# Nanobody substitutions against an Aha1-like C-terminal domain

The site on this Activator of Hsp90 ATPase homologue 1/2-like C-terminal domain-containing protein posed a problem of mixed chemistry. Aromatic side chains lay among carboxylates and glycine-bearing loops, so a binder had to bury nonpolar surface without stranding polar groups.

Target sequence: MKSIQQKYIINAPLAKVWQALVDPSLIEDWGGGPAKMGDQAGFEFELWGGDIYGKNIEVVPQSKLVQEWTAGEWNQPSKVTLTLSGKGNKTTVELLHEDVPDGETLEFEDGWKTNYLGPLKEYAENFL

Starting nanobody: EVQLVESGGGLVQAGGSLRLSCVASGITIRGRTLAWYRQPPGNERDWVATIGPFRIKYADSVKGRFTVSRDNAKNTLYLQMNSLEPEDTATYYCWDEETDIWGQGTLVTVSS

Co-folded model of the target and the binder:
């Protein structure tokens, strides 16, 4: 099991970046759909039509989102922590993704950049 | 409307290589789950490989020889086929999971 750490500086307001994480319509707009997502602990979510699924564990609005993540038939979920901070038109998002199965870490590292937080950053900066 | 158009098939000698393309229109392929299937002459379609937002999976029979990739700027899915064998002879199709749309296929013939 391995961990992934990434940091993004997004030139958009914190509230807008938060909505891009938890609003299924916005998730579909930046490319994470079909999506089921909500902003409450215990919510069972799906991204990319269920290619990624799991549960919200902790939700602190505009500050912290902790999720269990499962892909395919994993033996146990991984843990995703997204921490947001910032003021004005700048938001910092820090990713920690723990318990990623060995052999999938490089693909997940790239997927976060190419298909999730990268597109989310572009979307928030250009359409919000 | 969604369209997938395969190309790059042809005749190749055993041990050779070939690169197939699947150009998508009506959808943006970034992050989508897309797949390659193949149908050998007189047989059913067999799964070859799937590329998702975070994972790429291959059938055991092609693992280590075939590589799936995508070029988001060209909206194109690729299948790089190396070390080809006569058993790889088939019509190759790309498939989009969300829409359940198939391409029309491209024929690959591997001669001994």
């Amino acid at each position: 099991m391995k961990s992934i750490q990434q940091k993004y500086i997004i030139n958009a307001p914190l509230a807008k970046v938060w909505q891009a994480l938890v609003d299924p319509s916005l998730i579909e707009d930046w490319g994470g759909g079909p999506a089921k997502m909500g902003d409450q602990a215990g919510f069972e979510f799906e991204l990319w039509g269920g290619d990624i699924y799991g549960k919200n564990i902790e939700v602190v609005p505009q500050s912290k989102l902790v999720q269990e993540w499962t892909a395919g038939e994993w033996n146990q979920p991984s843990k995703v922590t997204l921490t947001l901070s910032g003021k004005g038109n700048k938001t910092t998002v820090e990713l920690l993704h723990e318990d990623v199965p060995d052999g999938e870490t490089l693909e997940f590292e790239d997927g976060w950049k190419t298909n999730y937080l990268g597109p989310l950053k572009e979307y928030a900066e250009n359409f919000l | 409307e969604v369209q997938l158009v395969e190309s790059g098939g042809g005749l190749v000698q055993a041990g050779g290589s070939l690169r197939l393309s699947c150009v998508a229109s009506g959808i943006t392929i970034r992050g989508r789950t897309l797949a390659w299937y193949r149908q050998p002459p007189g047989n059913e379609r067999d799964w070859v490989a799937t590329i998702g937002p975070f994972r790429i999976k291959y059938a055991d029979s092609v693992k280590g020889r075939f590589t799936v990739s995508r070029d988001n700027a060209k909206n194109t899915l690729y299948l790089q086929m190396n070390s080809l064998e006569p058993e790889d002879t088939a019509t190759y199709y790309c498939w989009d999971e969300e829409t359940d749309i198939w391409g029309q296929g491209t024929l690959v013939t591997v001669s001994s």

All structures and binding effects described here were computed rather than measured. Numbering runs sequentially along each chain, with no antibody scheme. Every substitution was in the binder, and each variant was compared with the parent sequence, meaning the best design up to that point.

## p.Arg55Leu and p.Lys57Tyr

In CDR2, Arg55 formed a salt bridge with target Glu104, hydrogen-bonded to the Ala71 backbone and lay against Ala71 and Phe108. Lys57 had no lasting contact. These substitutions left predicted affinity about unchanged, and the parent stayed. Leu55 rested on the same target residues, while Tyr57 grazed target Gly72 and Glu104. Nonpolar contact may have offset the lost polar bonds.

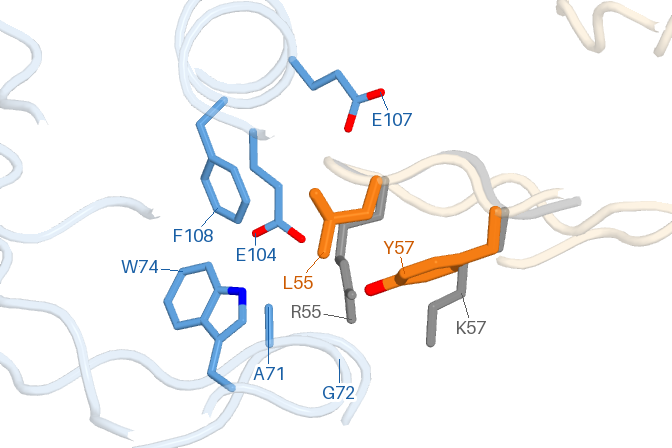
p.Arg55Leu and p.Lys57Tyr near target Ala71, Gly72, Glu104 and Phe108, with old side chains gray, new ones orange and target residues blue. The close-ups each come from a single predicted structure, whose polar contacts are dashed; some don't hold up in repeat predictions, and the text doesn't count them.

## p.Pro53Tyr and p.Arg55Ala

Pro53 in CDR2 sat against target Trp48 and Asp51, its backbone bonded to Asn115, while Arg55 paired with target Glu104. With both replaced, predicted binding went down. The variant could not be placed reliably. Tyrosine would loosen a proline-constrained loop, and alanine would shorten its reach, so either could have contributed.

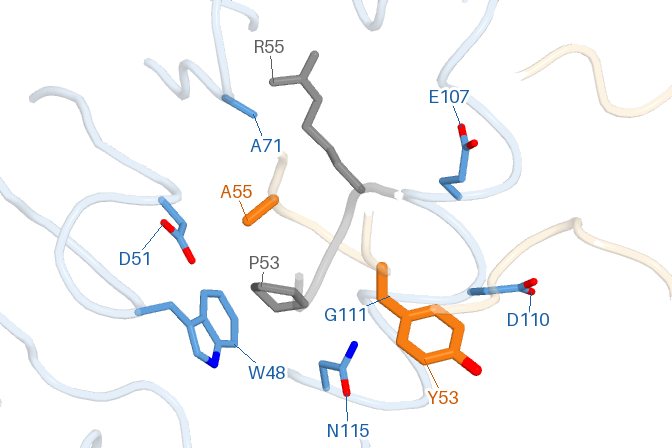
p.Pro53Tyr and p.Arg55Ala with target Trp48, Asp51, Ala71 and Asn115.

## p.Arg30Gln, p.Gly52Ala and p.Phe54Tyr

Arg30 in CDR1 bonded to the target Thr114 backbone, and Gly52 skimmed target Asp51. Phe54 occupied a hydrophobic pocket formed by target Trp48, Ile52, Trp69, Phe108, Gly111, Trp112 and Tyr116. The computed verdict was a probable impairment. No dependable binding geometry emerged. Burying a hydroxyl in that pocket was one plausible cost, though not an isolated one.

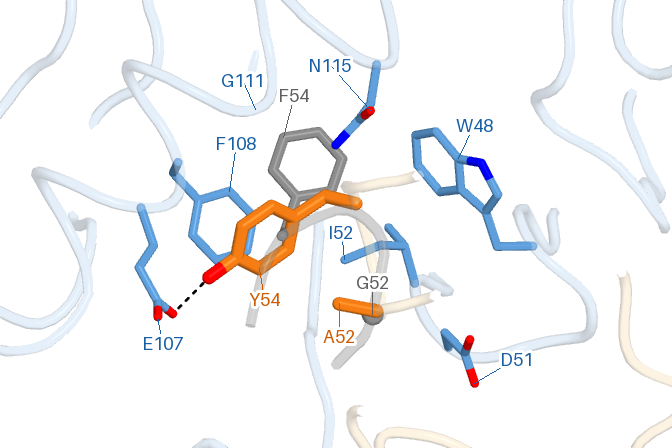
p.Phe54Tyr and p.Gly52Ala with target Trp48, Asp51, Ile52 and Phe108.

## p.Ile56Tyr

Ile56 in CDR2 made only glancing contact with target Glu107. Tyrosine here lowered predicted affinity and left the complex uncertain. So marginal a contact did not explain the loss.

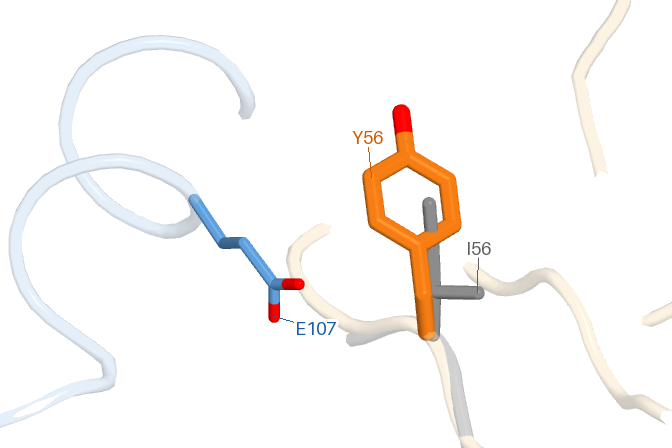
p.Ile56Tyr, laid onto the parent's pose, beside target Glu107.

## p.Arg30Lys, p.Gly31Ile and p.Thr33Arg

These CDR1 residues all made hydrogen bonds: Arg30 to the target Thr114 backbone, Gly31 through its own backbone to target Asn115, and Thr33 to target Asp51. When all were substituted, expected binding fell. The variant had no well-defined placement. Added bulk at positions 31 and 33 may have outweighed any attraction between arginine and the target's aspartate.

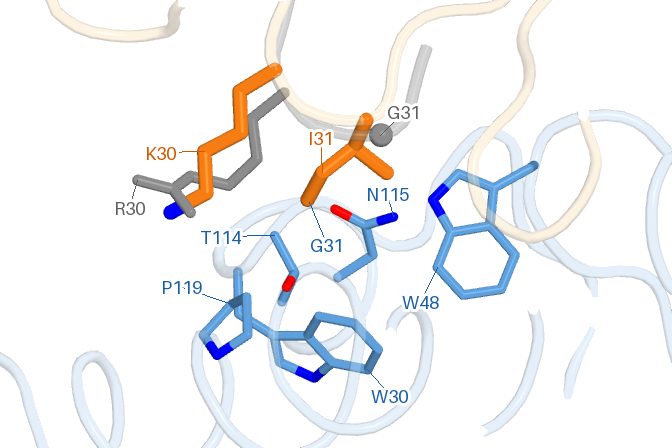
p.Gly31Ile and p.Arg30Lys with target Trp48, Thr114 and Asn115.

## p.Pro53Val and p.Arg55Ala

This variant exchanged the proline resting on target Trp48 and the arginine paired with target Glu104. The prediction was a probable impairment, with an unresolved binding mode. A smaller residue than tyrosine at position 53 thus gave no rescue, but both variants carried Ala55, so the proline's role remained unseparated.

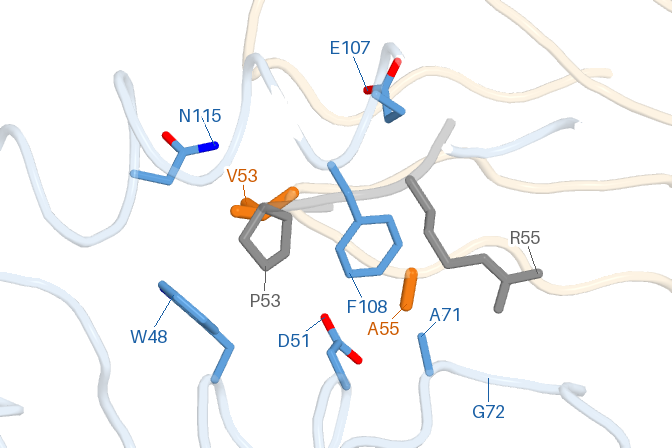
p.Pro53Val and p.Arg55Ala with target Trp48, Asp51, Ala71 and Phe108.

## p.Gly31Gln and p.Glu98Leu

Binder Gly31 offered only its backbone bond to target Asn115, and Glu98 in CDR3 had no persistent partner. The pair raised predicted affinity and became the parent sequence.

Gln31 hydrogen-bonded to the backbones of target Trp30, Gly31 and Asn115, lay against Gly31, Asn115 and Pro119, and bonded to Trp48 through its own backbone. Leu98 met target Pro34. Binder Arg30 traded target Thr114 for a salt bridge with Glu122, and binder Pro53 left target Asp51. An amide suits exposed backbone groups and leucine suits a proline ring, so both may have helped.

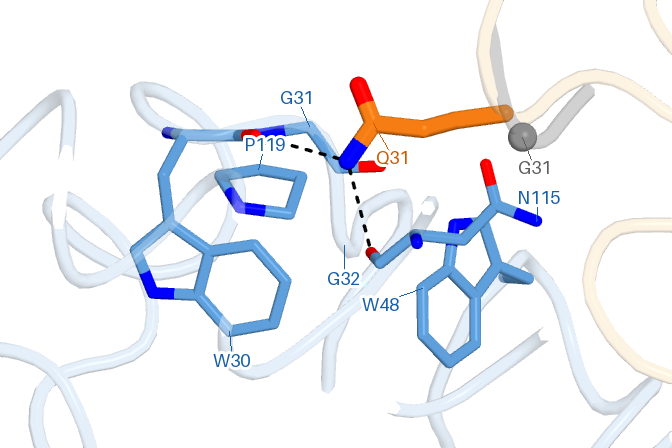
p.Gly31Gln with target Trp30, Gly31, Trp48, Asn115 and Pro119.

## p.Gln31Trp and p.Pro53Tyr

Gln31 held its network of bonds to the target backbone, and Pro53 lay against target Trp48 and Asn115. With aromatics at both positions, modelled binding dropped sharply. No convincing complex formed. The rings probably crowded this region, and tryptophan could not have reproduced the amide's bonding.

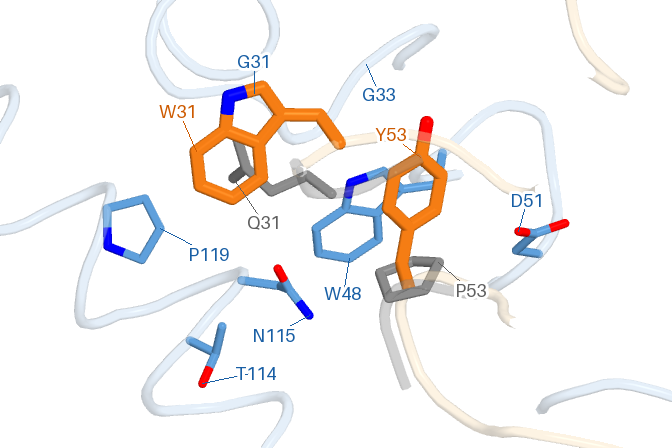
p.Gln31Trp and p.Pro53Tyr, laid onto the parent's pose, with target Gly31, Trp48 and Asn115.

## p.Arg30His

Arg30 was paired with target Glu122. Histidine was judged a probable impairment in the prediction, and the variant's placement was unreliable. Being shorter and mostly neutral, histidine presumably could not sustain the salt bridge.

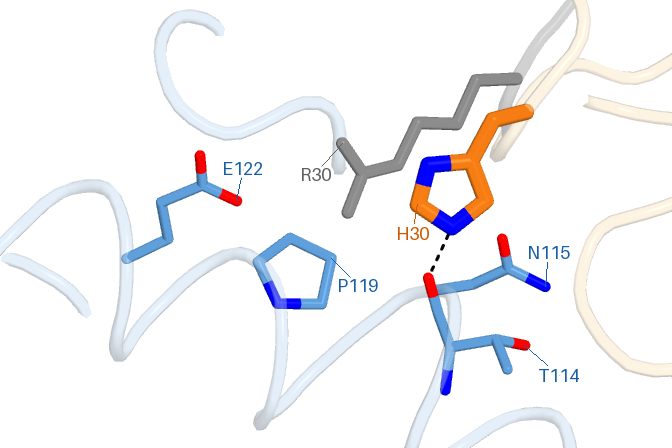
p.Arg30His with target Thr114, Asn115, Pro119 and Glu122.

## p.Arg55Leu, p.Lys57Tyr and p.Leu98Trp

Arg55 bridged to target Glu104 and contacted Ala71 and Phe108, Lys57 was unengaged, and Leu98 touched target Pro34. This combination increased predicted affinity and was carried forward.

Leu55 lay across target Glu104, Glu107 and Phe108. Tyr57 rested on target Gly72 and bonded to its backbone, while Trp98 spread over target Glu28, Gly33 and Pro34. Binder Gln31 lost its bond to target Gly31. The CDR2 pair had been neutral earlier, which pointed toward the broad indole ring, but the background had also changed, so credit remained uncertain.

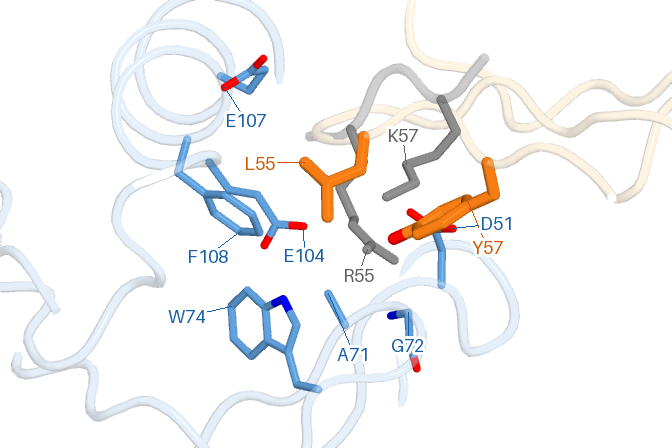
p.Arg55Leu and p.Lys57Tyr with target Gly72, Glu104, Glu107 and Phe108.

## p.Thr33Val

In this parent, Thr33 only brushed target Trp48 and Asp51, without its original hydrogen bond. With valine there, predicted binding rose substantially, and the variant became the parent sequence. Val33 settled against target Asp51. Valine keeps threonine's shape with a methyl in place of the hydroxyl, so it probably spared the cost of desolvating a poorly satisfied polar group.

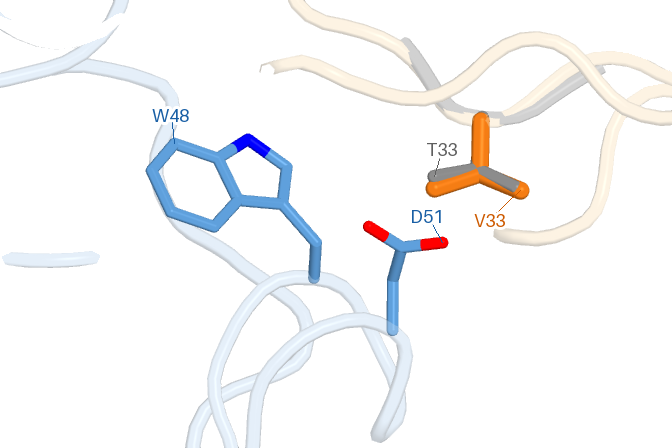
p.Thr33Val with target Trp48 and Asp51.

## p.Tyr57Phe

Tyr57 lay on target Gly72 and hydrogen-bonded to its backbone. Removing the hydroxyl was a probable impairment of computed binding. Phe57 kept the ring contact but lost the bond, and binder Leu55 lost contact with target Glu107. Unlike the hydroxyl of Thr33, this one had a partner and apparently paid for its burial.

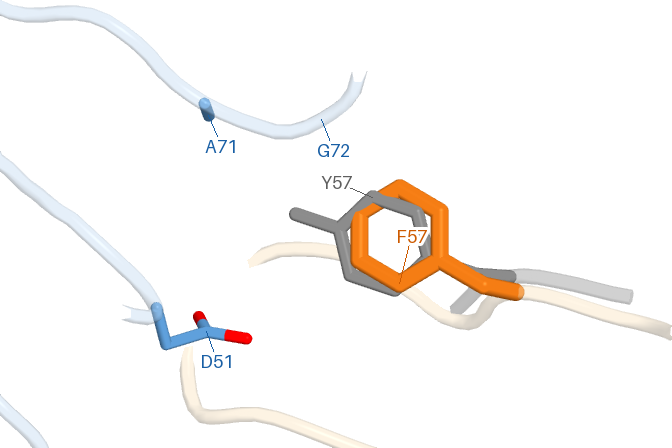
p.Tyr57Phe with target Asp51, Ala71 and Gly72.

## p.Phe54Tyr and p.Tyr57Arg

Phe54 filled the target's aromatic pocket, and Tyr57 engaged target Gly72. These substitutions greatly lowered predicted affinity. Tyr54 remained in the pocket but lost target Trp112, while Arg57 left Gly72 for a salt bridge with target Asp51. The new ion pair apparently did not compensate for a more polar pocket occupant, the lost tyrosine contacts, or both.

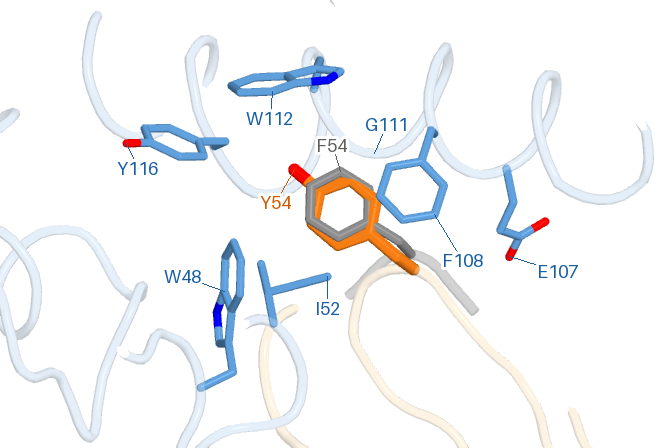
p.Phe54Tyr with target Trp48, Ile52, Phe108 and Trp112.

## p.Gly52Asp and p.Glu97Pro

Gly52 lightly touched target Asp51, and Glu97 in CDR3 skimmed target Pro34, Trp48 and Gly49. With both substituted, expected binding went down steeply. Asp52 pressed against target Asp51, bringing like charges together, and Pro97 made no stable contact. Binder Leu55 and Trp98 lost target Glu107 and Glu28, respectively. Repulsion was a likely cause, though proline may also have distorted CDR3.

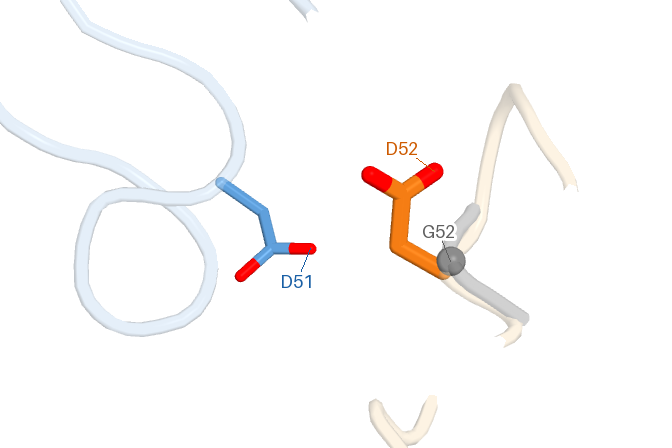
p.Gly52Asp beside target Asp51.

## p.Gln31Arg, p.Phe54Met and p.Leu55Phe

Gln31 bonded to the backbones of target Trp30 and Asn115, Phe54 occupied the pocket, and Leu55 covered target Glu104, Glu107 and Phe108. The computed outcome was a severe impairment, with no trustworthy placement. Flexible methionine may have filled the pocket less well than a flat ring, but larger residues at the other positions confounded that reading.

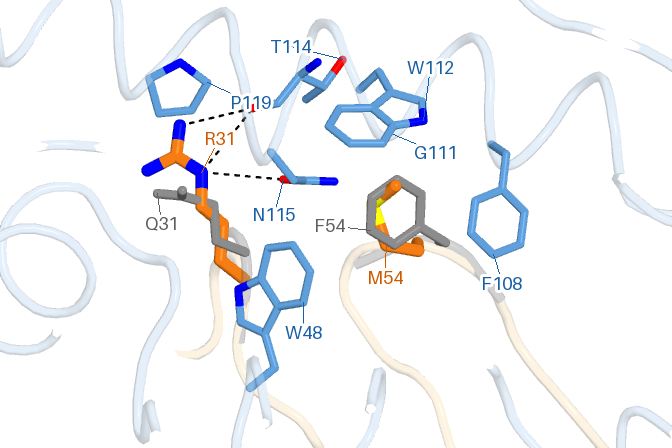
p.Phe54Met and p.Gln31Arg with target Trp48, Phe108, Trp112 and Asn115.

## p.Pro53Glu, p.Phe54Met and p.Leu55Met

This consecutive CDR2 stretch contacted target Trp48 and Asn115, the pocket, and the helix bearing Phe108. Replacing it cut predicted affinity markedly. The binding mode was undetermined. Three flexible side chains plausibly cost shape complementarity, and glutamate added negative charge to a loop near target Asp51.

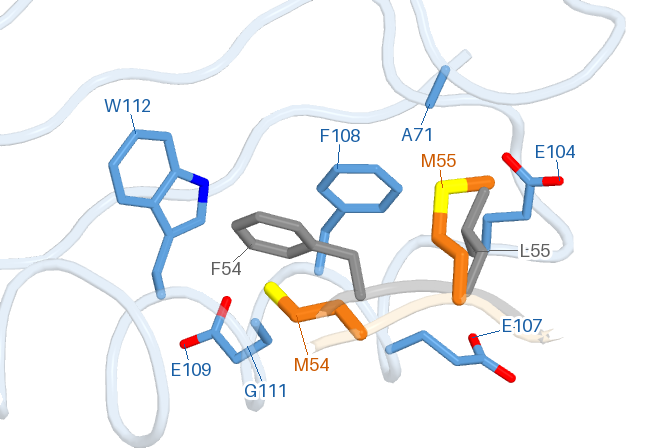
p.Phe54Met and p.Leu55Met, laid onto the parent's pose, with target Glu104, Phe108 and Trp112.

## p.Gln31Gly, p.Val33Ile and p.Trp98Arg

Gln31 supplied bonds to the target backbone, Val33 touched target Asp51, and Trp98 covered target Glu28, Gly33 and Pro34. With these substitutions, modelled binding fell a long way. Binder Gly31 made only a backbone bond to target Asn115, Ile33 still met target Asp51, and Arg98 merely grazed target Gly33 and Pro34. Binder Pro53 regained target Asp51, while Leu55 lost target Glu107. The thinner contacts at positions 31 and 98 seemed the likeliest explanation.

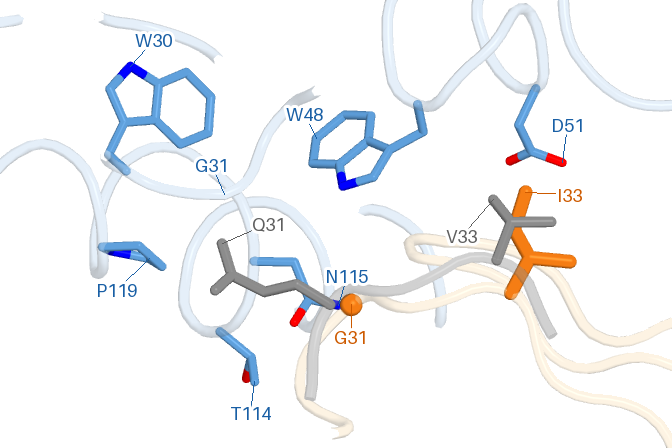
p.Gln31Gly and p.Val33Ile with target Trp30, Trp48, Asp51 and Asn115.

## p.Gln31Thr and p.Phe54Ile

Gln31 reached the backbones of target Trp30 and Asn115, and Phe54 sat among the target's aromatics. The prediction indicated a large impairment, and no credible complex was obtained. Both replacements were shorter and beta-branched, so threonine may have fallen short of the backbone and isoleucine underfilled the pocket.

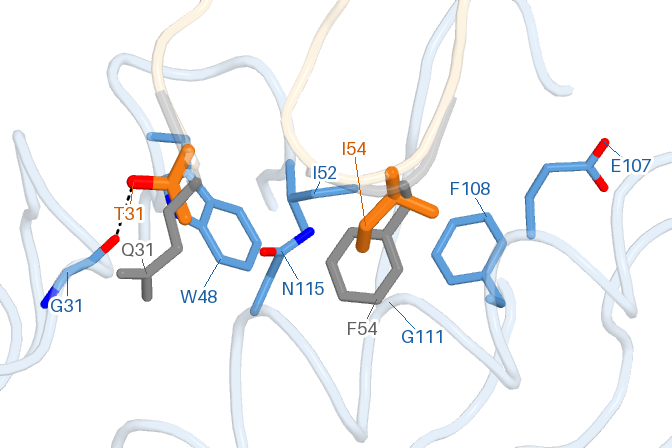
p.Gln31Thr and p.Phe54Ile with target Trp48, Ile52, Phe108 and Asn115.

## The resulting design

The best design carried p.Gly31Gln, p.Thr33Val, p.Arg55Leu, p.Lys57Tyr and p.Glu98Trp, the last reached by way of leucine. Its predicted binding was far better than that of the starting nanobody, and its interface was modelled with confidence.

Final sequence: EVQLVESGGGLVQAGGSLRLSCVASGITIRQRVLAWYRQPPGNERDWVATIGPFLIYYADSVKGRFTVSRDNAKNTLYLQMNSLEPEDTATYYCWDEWTDIWGQGTLVTVSS

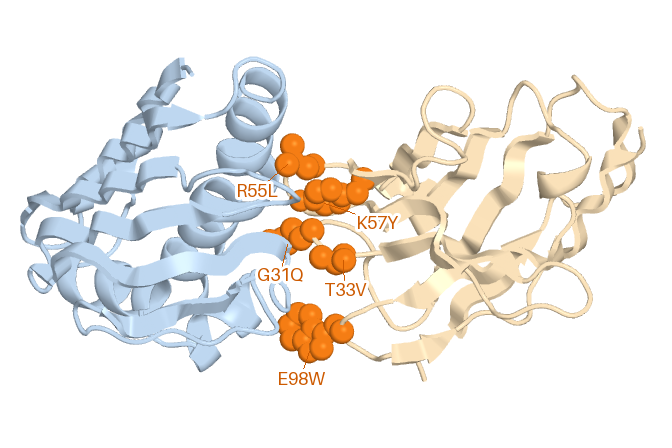
The whole final complex, with the target pale blue, the binder pale orange and side chains that differ from the start as orange spheres.

## What this target wants from a binder

The predictions favored a CDR2 with Phe54 in the target's aromatic pocket, flanked by Pro53 against target Trp48 and Asn115 and a nonpolar Leu55 over target Phe108. Around that core they favored an amide at position 31 to reach the target backbone, a small hydrophobe at 33 against target Asp51, tyrosine at 57 to bond with target Gly72, and a broad aromatic at 98 over target Pro34. Single substitutions most directly supported Val33 and the Tyr57 hydroxyl, along with keeping Arg30 and Ile56 in earlier parents.

The predictions disfavored replacing Pro53 or Phe54, exchanging Gln31 for larger or shorter residues, and placing a carboxylate beside target Asp51, although all of these were tested only in combinations. Despite the site's acidic residues, no variant with a newly introduced arginine improved predicted binding. Close nonpolar fit was favored, with polar groups placed where they had a partner.